Design review of a minibinder against an unannotated Actinomycetes protein

The target is an unannotated protein from Actinomycetes, possibly a single domain of it.

Target sequence: MMPILNALTDDSPMLILEPTAGQGQSLVKRLEDLENYLKALEYHPKVGICLDTCHVFAAGHDIAKKGGMKETLDLLVEVAGAERIQLIHANDSMDVCGALKDRHQNIGDGFIGVDPFKELLKHPAVKNAPLILETPGMEPEHGKEVALLKGLRG

Starting design, a minibinder of 69 residues: RVLRIEIPNGQSVDIPIDDSVRLKRMTVIFPDDGDDYYPVTIRRDDDGNLRATVARSDGELFTAVLLRV

Backbone model:
Amino acid sequence: MMPILNALTDDSPMLILEPTAGQGQSLVKRLEDLENYLKALEYHPKVGICLDTCHVFAAGHDIAKKGGMKETLDLLVEVAGAERIQLIHANDSMDVCGALKDRHQNIGDGFIGVDPFKELLKHPAVKNAPLILETPGMEPEHGKEVALLKGLRG
Amino acid sequence: RVLRIEIPNGQSVDIPIDDSVRLKRMTVIFPDDGDDYYPVTIRRDDDGNLRATVARSDGELFTAVLLRV
Repeated sequence: MMPILNALTDDSPMLILEPTAGQGQSLVKRLEDLENYLKALEYHPKVGICLDTCHVFAAGHDIAKKGGMKETLDLLVEVAGAERIQLIHANDSMDVCGALKDRHQNIGDGFIGVDPFKELLKHPAVKNAPLILETPGMEPEHGKEVALLKGLRG
Repeated sequence: RVLRIEIPNGQSVDIPIDDSVRLKRMTVIFPDDGDDYYPVTIRRDDDGNLRATVARSDGELFTAVLLRV
């Protein structure tokens, strides 16, 4: 990783890390583990983070409980800094918290539910980050989910 | 591989795309972009090249080739 990072310039795109759901022998699944990886990369300014709501839930971060999404985002900010949060994957989960499975569900139909996404959309660290829906289907499901998410933002 | 999407209001996003992708569908939402959203389809064509089709919610279609990092 460092030889690639050492070749980057200010004009180069960010290298985005996405913590995984924890299946297999992945190196980063829980957000606490991200700190050691960033230290090994010497906190290079071109390293960014993508947060996937299904992945962090699968890894054991209970974003479904009231305040849980905020706690998880606060932890990510503490570990990585808000400026590194470049991209959000907004996905519900077909599996329970901690299941270590990456099965995306439409927003509101899974084990995360709608309310945690309200906490997500109001968090100051992510308000300027683009969101990506990777939920099942496209139209009409994604259009409905976009309307839902934009309504939660107010 | 990275898919770069730039929209007319000046915003852009770089989306990492796994080289193993055969077909991936997603929808991109930018902050402060009104009611718009951007359906994206990434597929591998007959020659084995990744191709991206980006649309806007009003139906305008863009076709893009994935960028290398």

All structures and binding effects described here are computed, and none has been measured.

The first trial makes the mutation p.Arg1Met, and predicted affinity is higher. This loop residue at the binder's N-terminus has no lasting contact with the target as either arginine or methionine, so the contacts do not explain the gain. The Met1 variant becomes the working design.

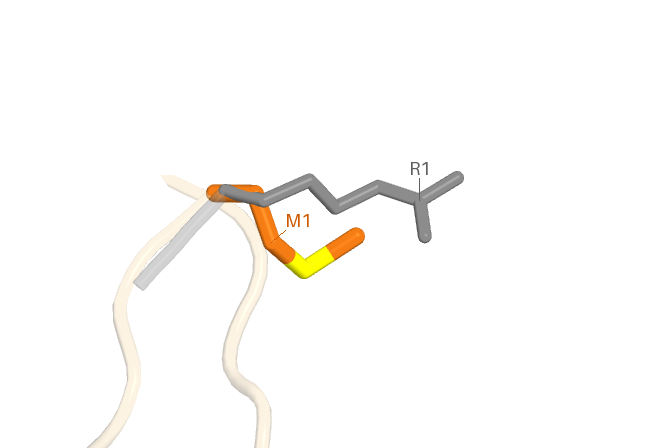
The close-up shows p.Arg1Met with the old side chain in gray and the new one in orange; target residues, blue in these views, are too distant to be drawn here. In every panel, a dashed line is a polar contact in that particular model; the discussion ignores those that don't recur across predictions.

Trial 2 combines p.Val13Leu, p.Tyr37Phe and p.Leu67Asp, for a predicted loss. The binder's Tyr37 hydrogen-bonds to target Glu139 and lies against Glu139, Gly143 and Val146. Phenylalanine lacks the hydroxyl and keeps only the Val146 contact. In the binder's strands, Leu13 retains target Pro130 and adds Leu87, while Asp67 gives up a faint touch on Pro13. Binder residues 2, 4 and 14 gain contacts around target residues 13 to 16. The missing hydroxyl is a plausible cause, though it is not tested alone, and the working design stands.

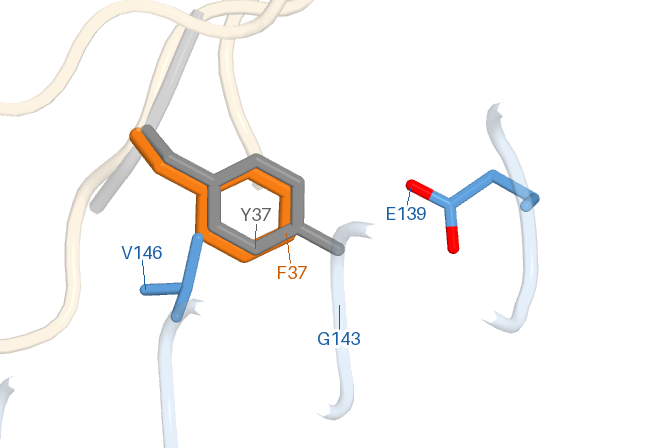
The mutation p.Tyr37Phe is shown beside target Glu139, Gly143 and Val146.

In trial 3, p.Ser12Glu, p.Ile15Met and p.Val40Thr together are predicted to diminish binding sharply. The variant cannot be placed reliably on the target, so its contacts are unknown. In the working design, Ile15 in the second strand rests on target Ile132, whereas Ser12 and Val40 only graze target Pro130 and Met138, respectively. Disturbing the isoleucine pair may matter most, but any of the three could contribute. None is kept.

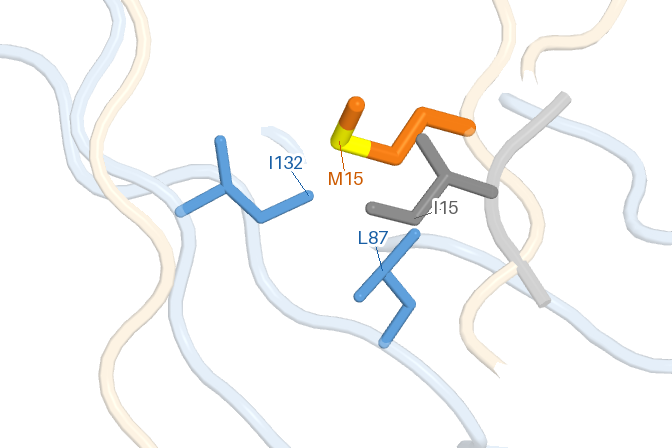
Target Leu87 and Ile132 are drawn around p.Ile15Met.

Trial 4 introduces p.Ile29Leu, p.Phe30Trp and p.Asp58Asn, and predicted affinity is about the same. Binder position 29, in the third strand, keeps its backbone hydrogen bond to target Leu131 and its side-chain contacts with Leu131 and Val146, trading Leu133 for Lys150. In the following loop, Trp30 covers target Pro130 as phenylalanine does. Binder Pro31 shifts from target Asn128 to Leu131 and Arg153, and binder Asp33 gains a backbone hydrogen bond with Lys150. Position 58 stays off the interface. Preserving hydrophobic bulk and an aromatic ring appears sufficient here, but the working design is not replaced.

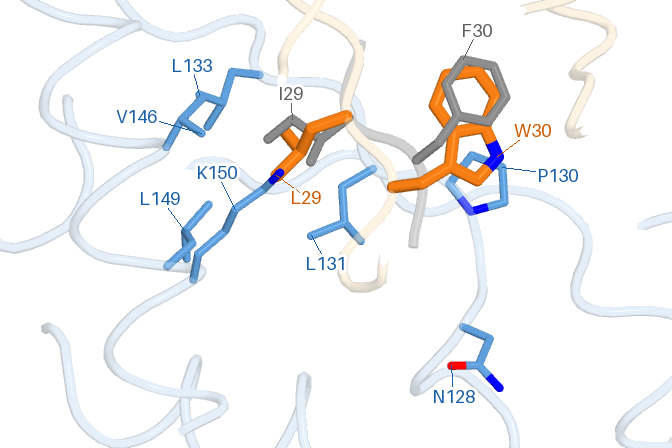
The mutations p.Ile29Leu and p.Phe30Trp appear with target residues including Pro130, Leu131, Leu133, Val146 and Lys150.

With p.Val2Thr, trial 5 gives no appreciable change in predicted binding. Val2, in the binder's first strand, sits against target Pro13, and the similarly shaped but more polar threonine only brushes it. That contact seems to contribute little. Valine stays for now.

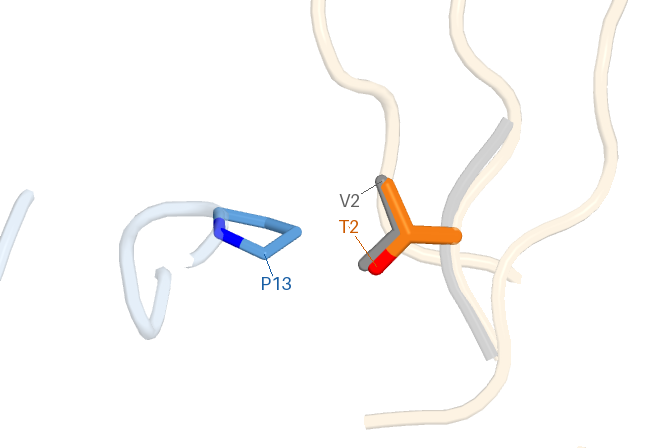
The mutation p.Val2Thr is shown next to target Pro13.

Trial 6 tests p.Met26Ile, which is expected to make a weaker binder. Both side chains, in the binder's third strand, lie against target Ile132. The variant even adds contacts, from binder Thr27 to target Leu133 and from binder Val28 to Ile132, so the contacts do not account for the loss. Perhaps flexible, unbranched methionine fits this spot better than a residue branched close to the backbone. Met26 is retained.

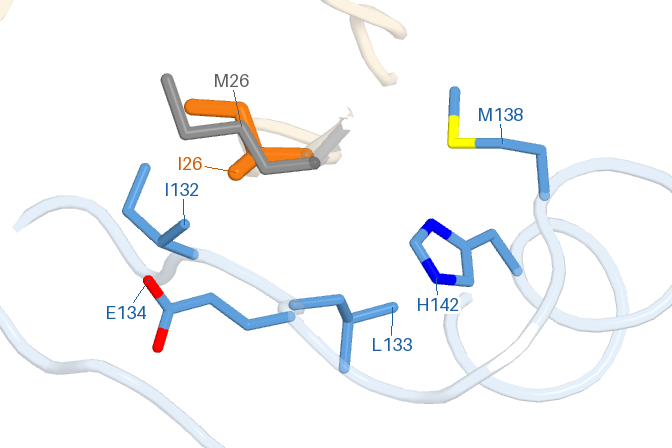
Target Ile132, Leu133, Glu134, Met138 and His142 surround p.Met26Ile.

Trial 7 brings together p.Arg4Pro, p.Arg25Leu and p.Phe30Trp, with a large predicted loss. No dependable bound arrangement emerges. In the working design, Arg4 skims target Asp11 and Pro13, Arg25 leans on Met138, and Phe30 covers Pro130. Trp30 is accommodated in trial 4, so suspicion falls on the other two mutations. Proline removes a backbone hydrogen-bond donor and could disrupt the binder's first strand, while leucine shortens and neutralizes position 25. The set is dropped.

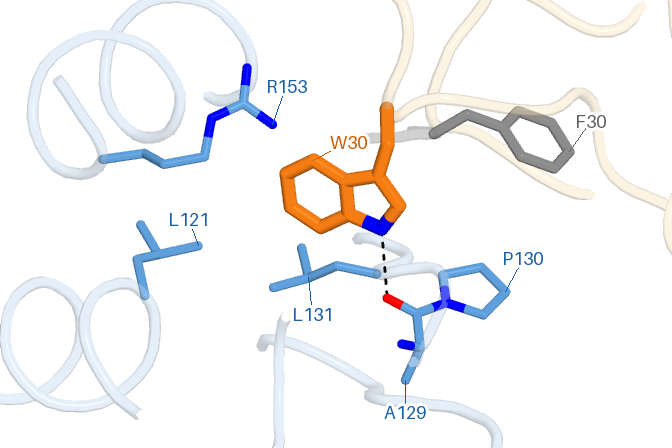
The mutation p.Phe30Trp is drawn with target Leu121, Ala129, Pro130, Leu131 and Arg153.

The mutation in trial 8, p.Thr27Ser, leaves predicted affinity essentially unchanged. The binder's Thr27 pairs its backbone with target Leu133, and it both hydrogen-bonds to and rests against His142 in a target helix. Serine preserves all of this, suggesting that a small hydroxyl-bearing residue suffices and the methyl group is dispensable. The working design keeps threonine.

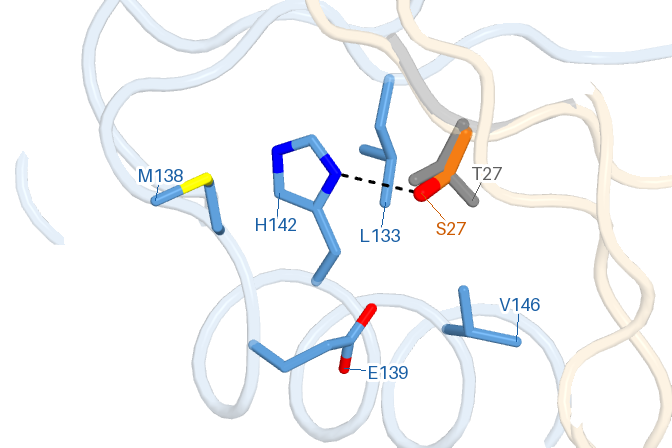
The mutation p.Thr27Ser is shown among target Leu133, Met138, Glu139, His142 and Val146.

Trial 9 applies p.Val13Leu, p.Tyr37Arg and p.Pro39Ala, and the result is expected to be a much weaker binder. Its position on the target is too uncertain for contacts to be read. The binder's original Val13 meets target Pro130, and Pro39 has only slight contact with Met138 and Glu139. Arginine at 37 could in principle pair with target Glu139, but it lacks the ring that tyrosine lays over Gly143 and Val146. That is a possible cause, although Leu13 is also shared with the loss in trial 2. Nothing is carried forward.

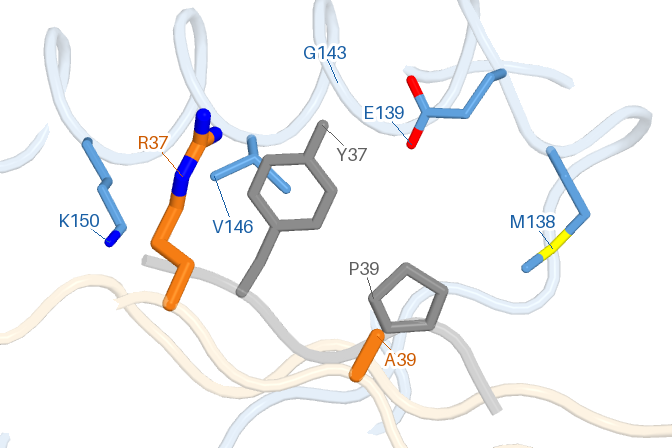
The mutations p.Tyr37Arg and p.Pro39Ala are laid onto the earlier design's pose, near target Met138, Glu139, Gly143, Val146 and Lys150.

For p.Arg4Met, in trial 10, predicted affinity is lower. The binder's first strand loses its light touch on target Asp11 and Pro13, while binder Asp14 gains a hydrogen bond to the backbone of target Met14 and binder Val28 reaches Ile132. These shifts offer no clear explanation, though a positive charge near Asp11 may help even without a steady salt bridge. Arg4 remains.

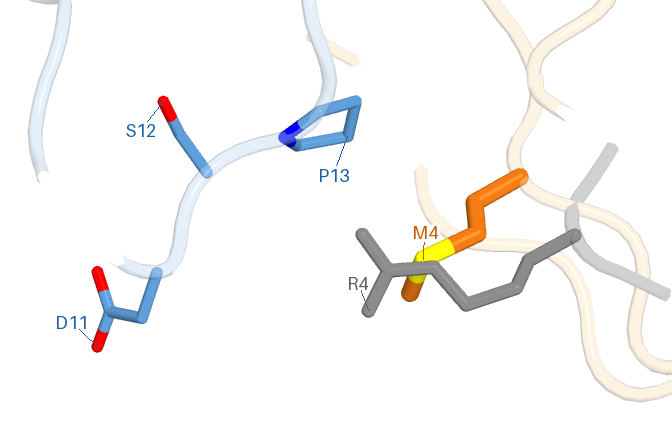
Target Asp11, Ser12 and Pro13 are drawn beside p.Arg4Met.

Trial 11 makes p.Asp14Leu and is predicted to be roughly neutral. Asp14, in the binder's second strand, lies against target Pro13, whereas leucine makes only glancing contact with Pro13 and Leu87. The added hydrophobic surface apparently finds no snug place to sit, and the mutation is not adopted.

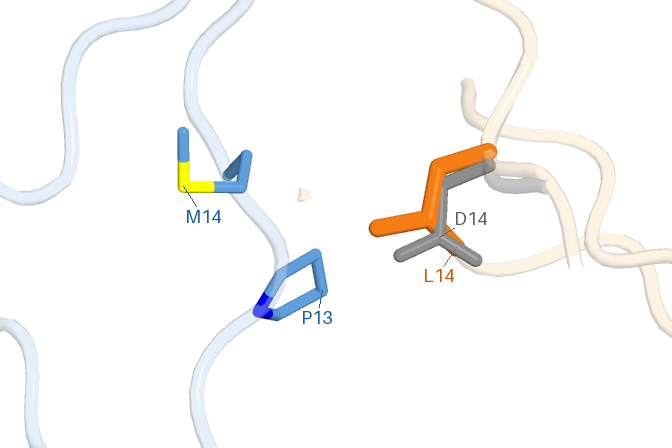
The mutation p.Asp14Leu is shown with target Pro13 and Met14.

In trial 12, p.Ile15Val, p.Phe30Ser and p.Pro31Leu produce a large predicted loss. The shorter Val15 hardly reaches target Ile132 and Leu87. Ser30 leaves target Pro130 and only skims Lys150, and Leu31 moves from Asn128 to Lys150 and Arg153. Binder Asp36 also loses its backbone hydrogen bond with target Lys150, although Val28 gains Ile132. Thinner hydrophobic contact and a rearranged binder loop could both contribute, and the working design is unchanged.

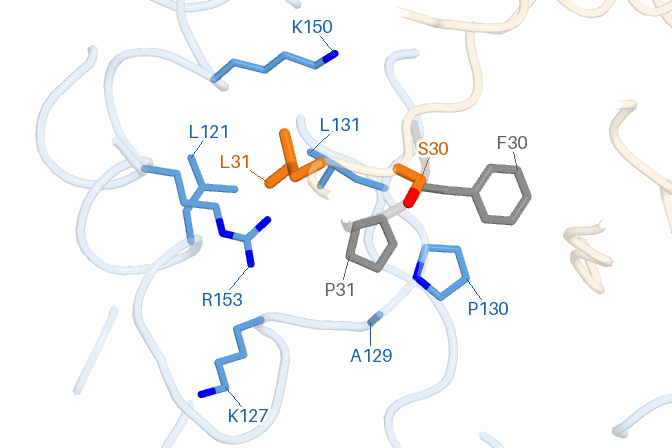
The mutations p.Pro31Leu and p.Phe30Ser appear with target residues including Pro130, Leu131, Lys150 and Arg153.

Trial 13 groups p.Ile15Val, p.Pro31Ser and p.Tyr37Arg, and predicted affinity is far lower. The modelling yields no trustworthy complex. The mutations alter the binder residues that meet target Ile132, Asn128 and the patch from Glu139 to Val146, and serine probably loosens a loop that proline restrains. Their effects cannot be separated, and all are discarded.

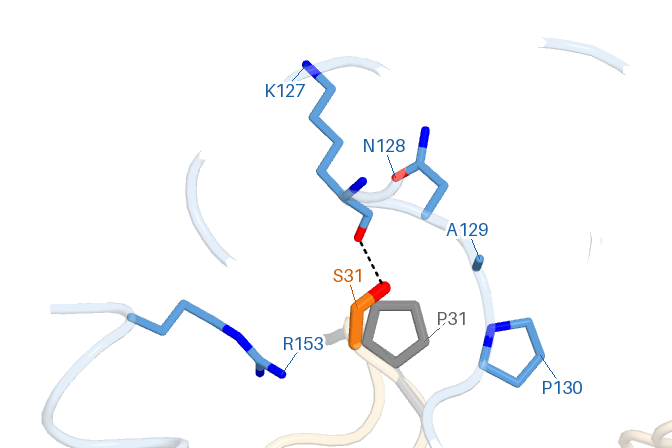
The mutation p.Pro31Ser is drawn near target Lys127, Asn128, Ala129, Pro130 and Arg153.

Trial 14 tries p.Arg25Lys, with little difference in predicted binding. From the binder's third strand, either residue lies along target Met138. Both offer a long aliphatic stem with a positive tip, so arginine's guanidinium group seems unnecessary. The working design continues with Arg25.

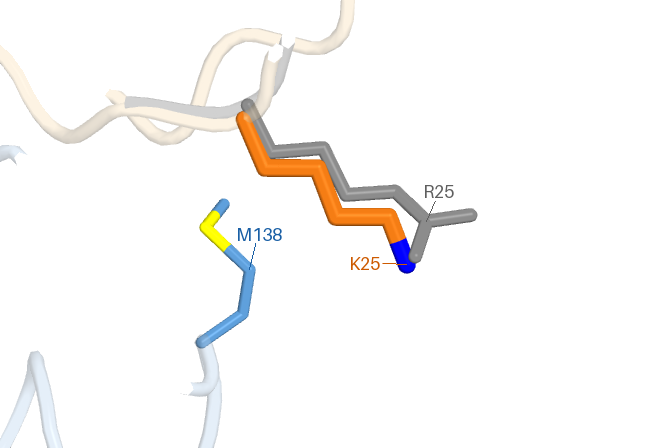
Target Met138 is shown alongside p.Arg25Lys.

In trial 15, p.Phe30Glu is predicted to diminish binding greatly. The binder's Phe30 sits on target Pro130, which glutamate scarcely reaches, and a new contact between binder Val28 and target Ile132 does not compensate. Aromatic rings stack well against proline, while a carboxylate prefers water. Because this mutation is made alone, the loss can be assigned to position 30, and phenylalanine stays.

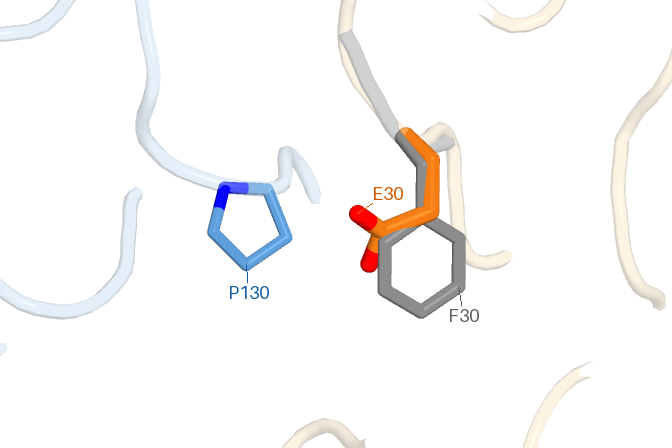
The mutation p.Phe30Glu is shown against target Pro130.

A large predicted loss follows p.Ile29Ala in trial 16. Alanine keeps the backbone hydrogen bond to target Leu131 and still meets Val146, but its side chain reaches neither Leu131 nor Leu133. Binder Val2 gains target Leu15 and Ile16, and Val28 gains Ile132, without making up the difference. Since leucine at 29 is tolerated in trial 4, the likely requirement is enough hydrophobic volume to fill the space between the target's strand and helix. Ile29 is kept.

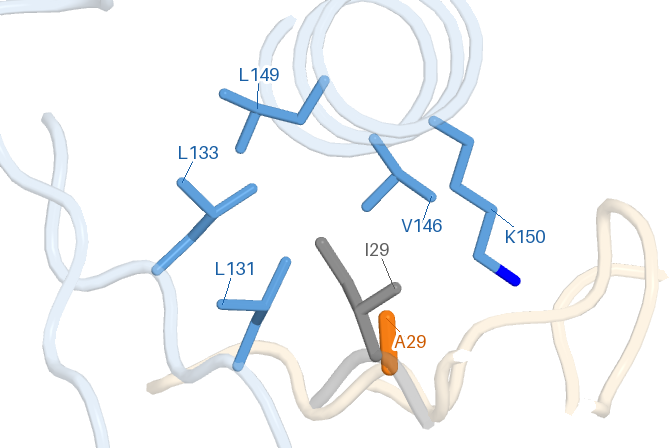
Target Leu131, Leu133, Val146, Leu149 and Lys150 surround p.Ile29Ala.

Trial 17 changes one binder loop with p.Pro31Leu, p.Asp33Asn and p.Asp35Arg, and the variant is expected to be a far weaker binder. Leu31 leaves target Asn128 for Leu121, Leu131 and Arg153, forming a backbone hydrogen bond with Arg153. Both original aspartates lightly touch target Lys150; Asn33 loses that contact, and Arg35 makes a backbone hydrogen bond there as binder Asp36 loses its own. Binder Tyr37 no longer lies against target Glu139 and Gly143, though binder residues 4, 14 and 28 gain contacts. The loop may be shifting at Tyr37's expense, and its more positive charge may suit Lys150 and Arg153 poorly. The mutations are set aside.

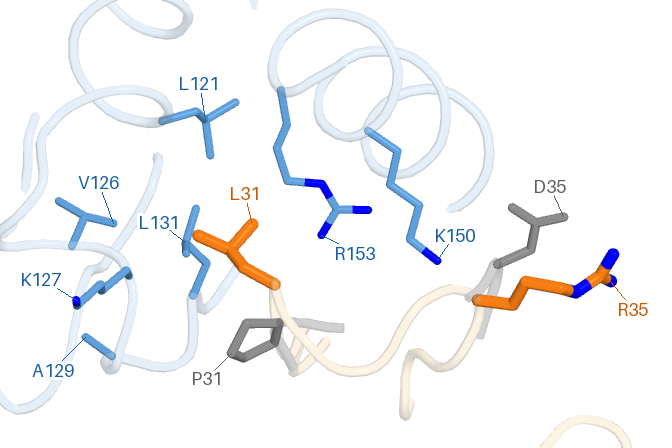
The mutations p.Pro31Leu and p.Asp35Arg are drawn with target residues including Leu121, Leu131, Lys150 and Arg153.

Trial 18 makes p.Phe30Asn, and predicted affinity falls steeply. Asparagine in this binder loop has no persistent contact with the target, leaving Pro130 without its aromatic partner. As a neutral polar residue fares poorly just as glutamate does, the missing ring is a better explanation than charge. Phe30 again stays.

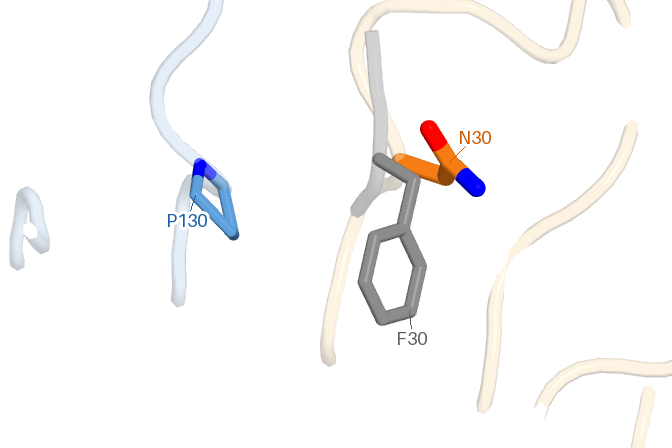
Target Pro130 is drawn beside p.Phe30Asn.

Trial 19 combines p.Val2Ala, p.Asp36Asn and p.Leu66Phe, and is predicted to boost binding. Ala2 gives up the contact with target Pro13, Asn36 preserves the loop's backbone hydrogen bond with target Lys150, and position 66 in the binder's sixth strand stays clear of the target. Elsewhere, binder Val69 gains target Leu15 and Val28 gains Ile132, though the latter also occurs in several variants with lower predicted affinity. No mutated side chain adds a contact, so the gain may be indirect and cannot be credited to any one of them. All three enter the working design.

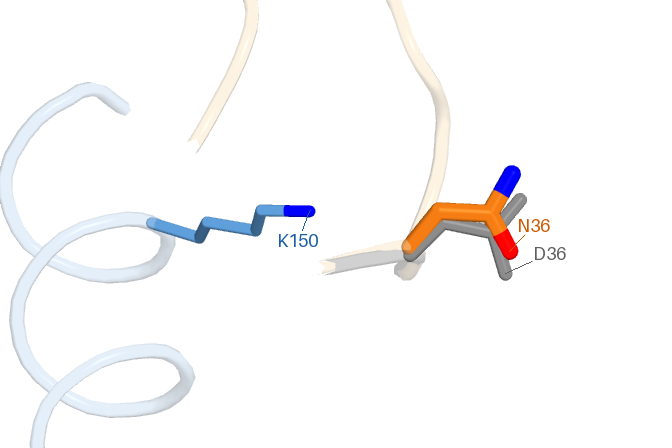
The mutation p.Asp36Asn is shown next to target Lys150.

This variant is the best design overall, carrying p.Arg1Met, p.Val2Ala, p.Asp36Asn and p.Leu66Phe. Its interface is modelled with confidence, and it is expected to be a much stronger binder than the starting design.

Final sequence: MALRIEIPNGQSVDIPIDDSVRLKRMTVIFPDDGDNYYPVTIRRDDDGNLRATVARSDGELFTAVFLRV

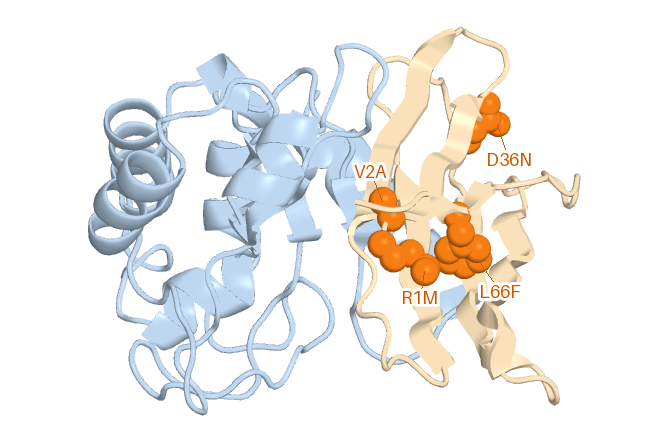
The whole final complex is shown with the target in pale blue, the binder in pale orange and the side chains that differ from the start as orange spheres.

Against this target, the predictions favor a binder strand that pairs through positions 27 and 29 with the backbone of target Leu133 and Leu131. The clearest side-chain needs are a bulky aliphatic residue at binder position 29, for target Leu131 and Val146, and an aromatic ring at 30, for target Pro130. Binder position 27 accepts threonine or serine against target His142, and 25 accepts arginine or lysine along Met138. Methionine is preferred to isoleucine at 26, over target Ile132, and arginine to methionine at 4, near target Asp11.

The predictions also favor keeping binder Ile15 on target Ile132, Pro31 by Asn128, and Tyr37 across Glu139, Gly143 and Val146, although these are only ever changed alongside other mutations. The binder's Lys24 salt bridge to target Glu134 and its loop's backbone hydrogen bonds to Lys150 persist in the best design, but their worth is not isolated. The changes to avoid are a small residue at binder position 29, a polar one at 30, and combinations that displace the loop from 31 to 37. The predicted gains come with mutations at or beyond the edge of the interface that leave this core intact.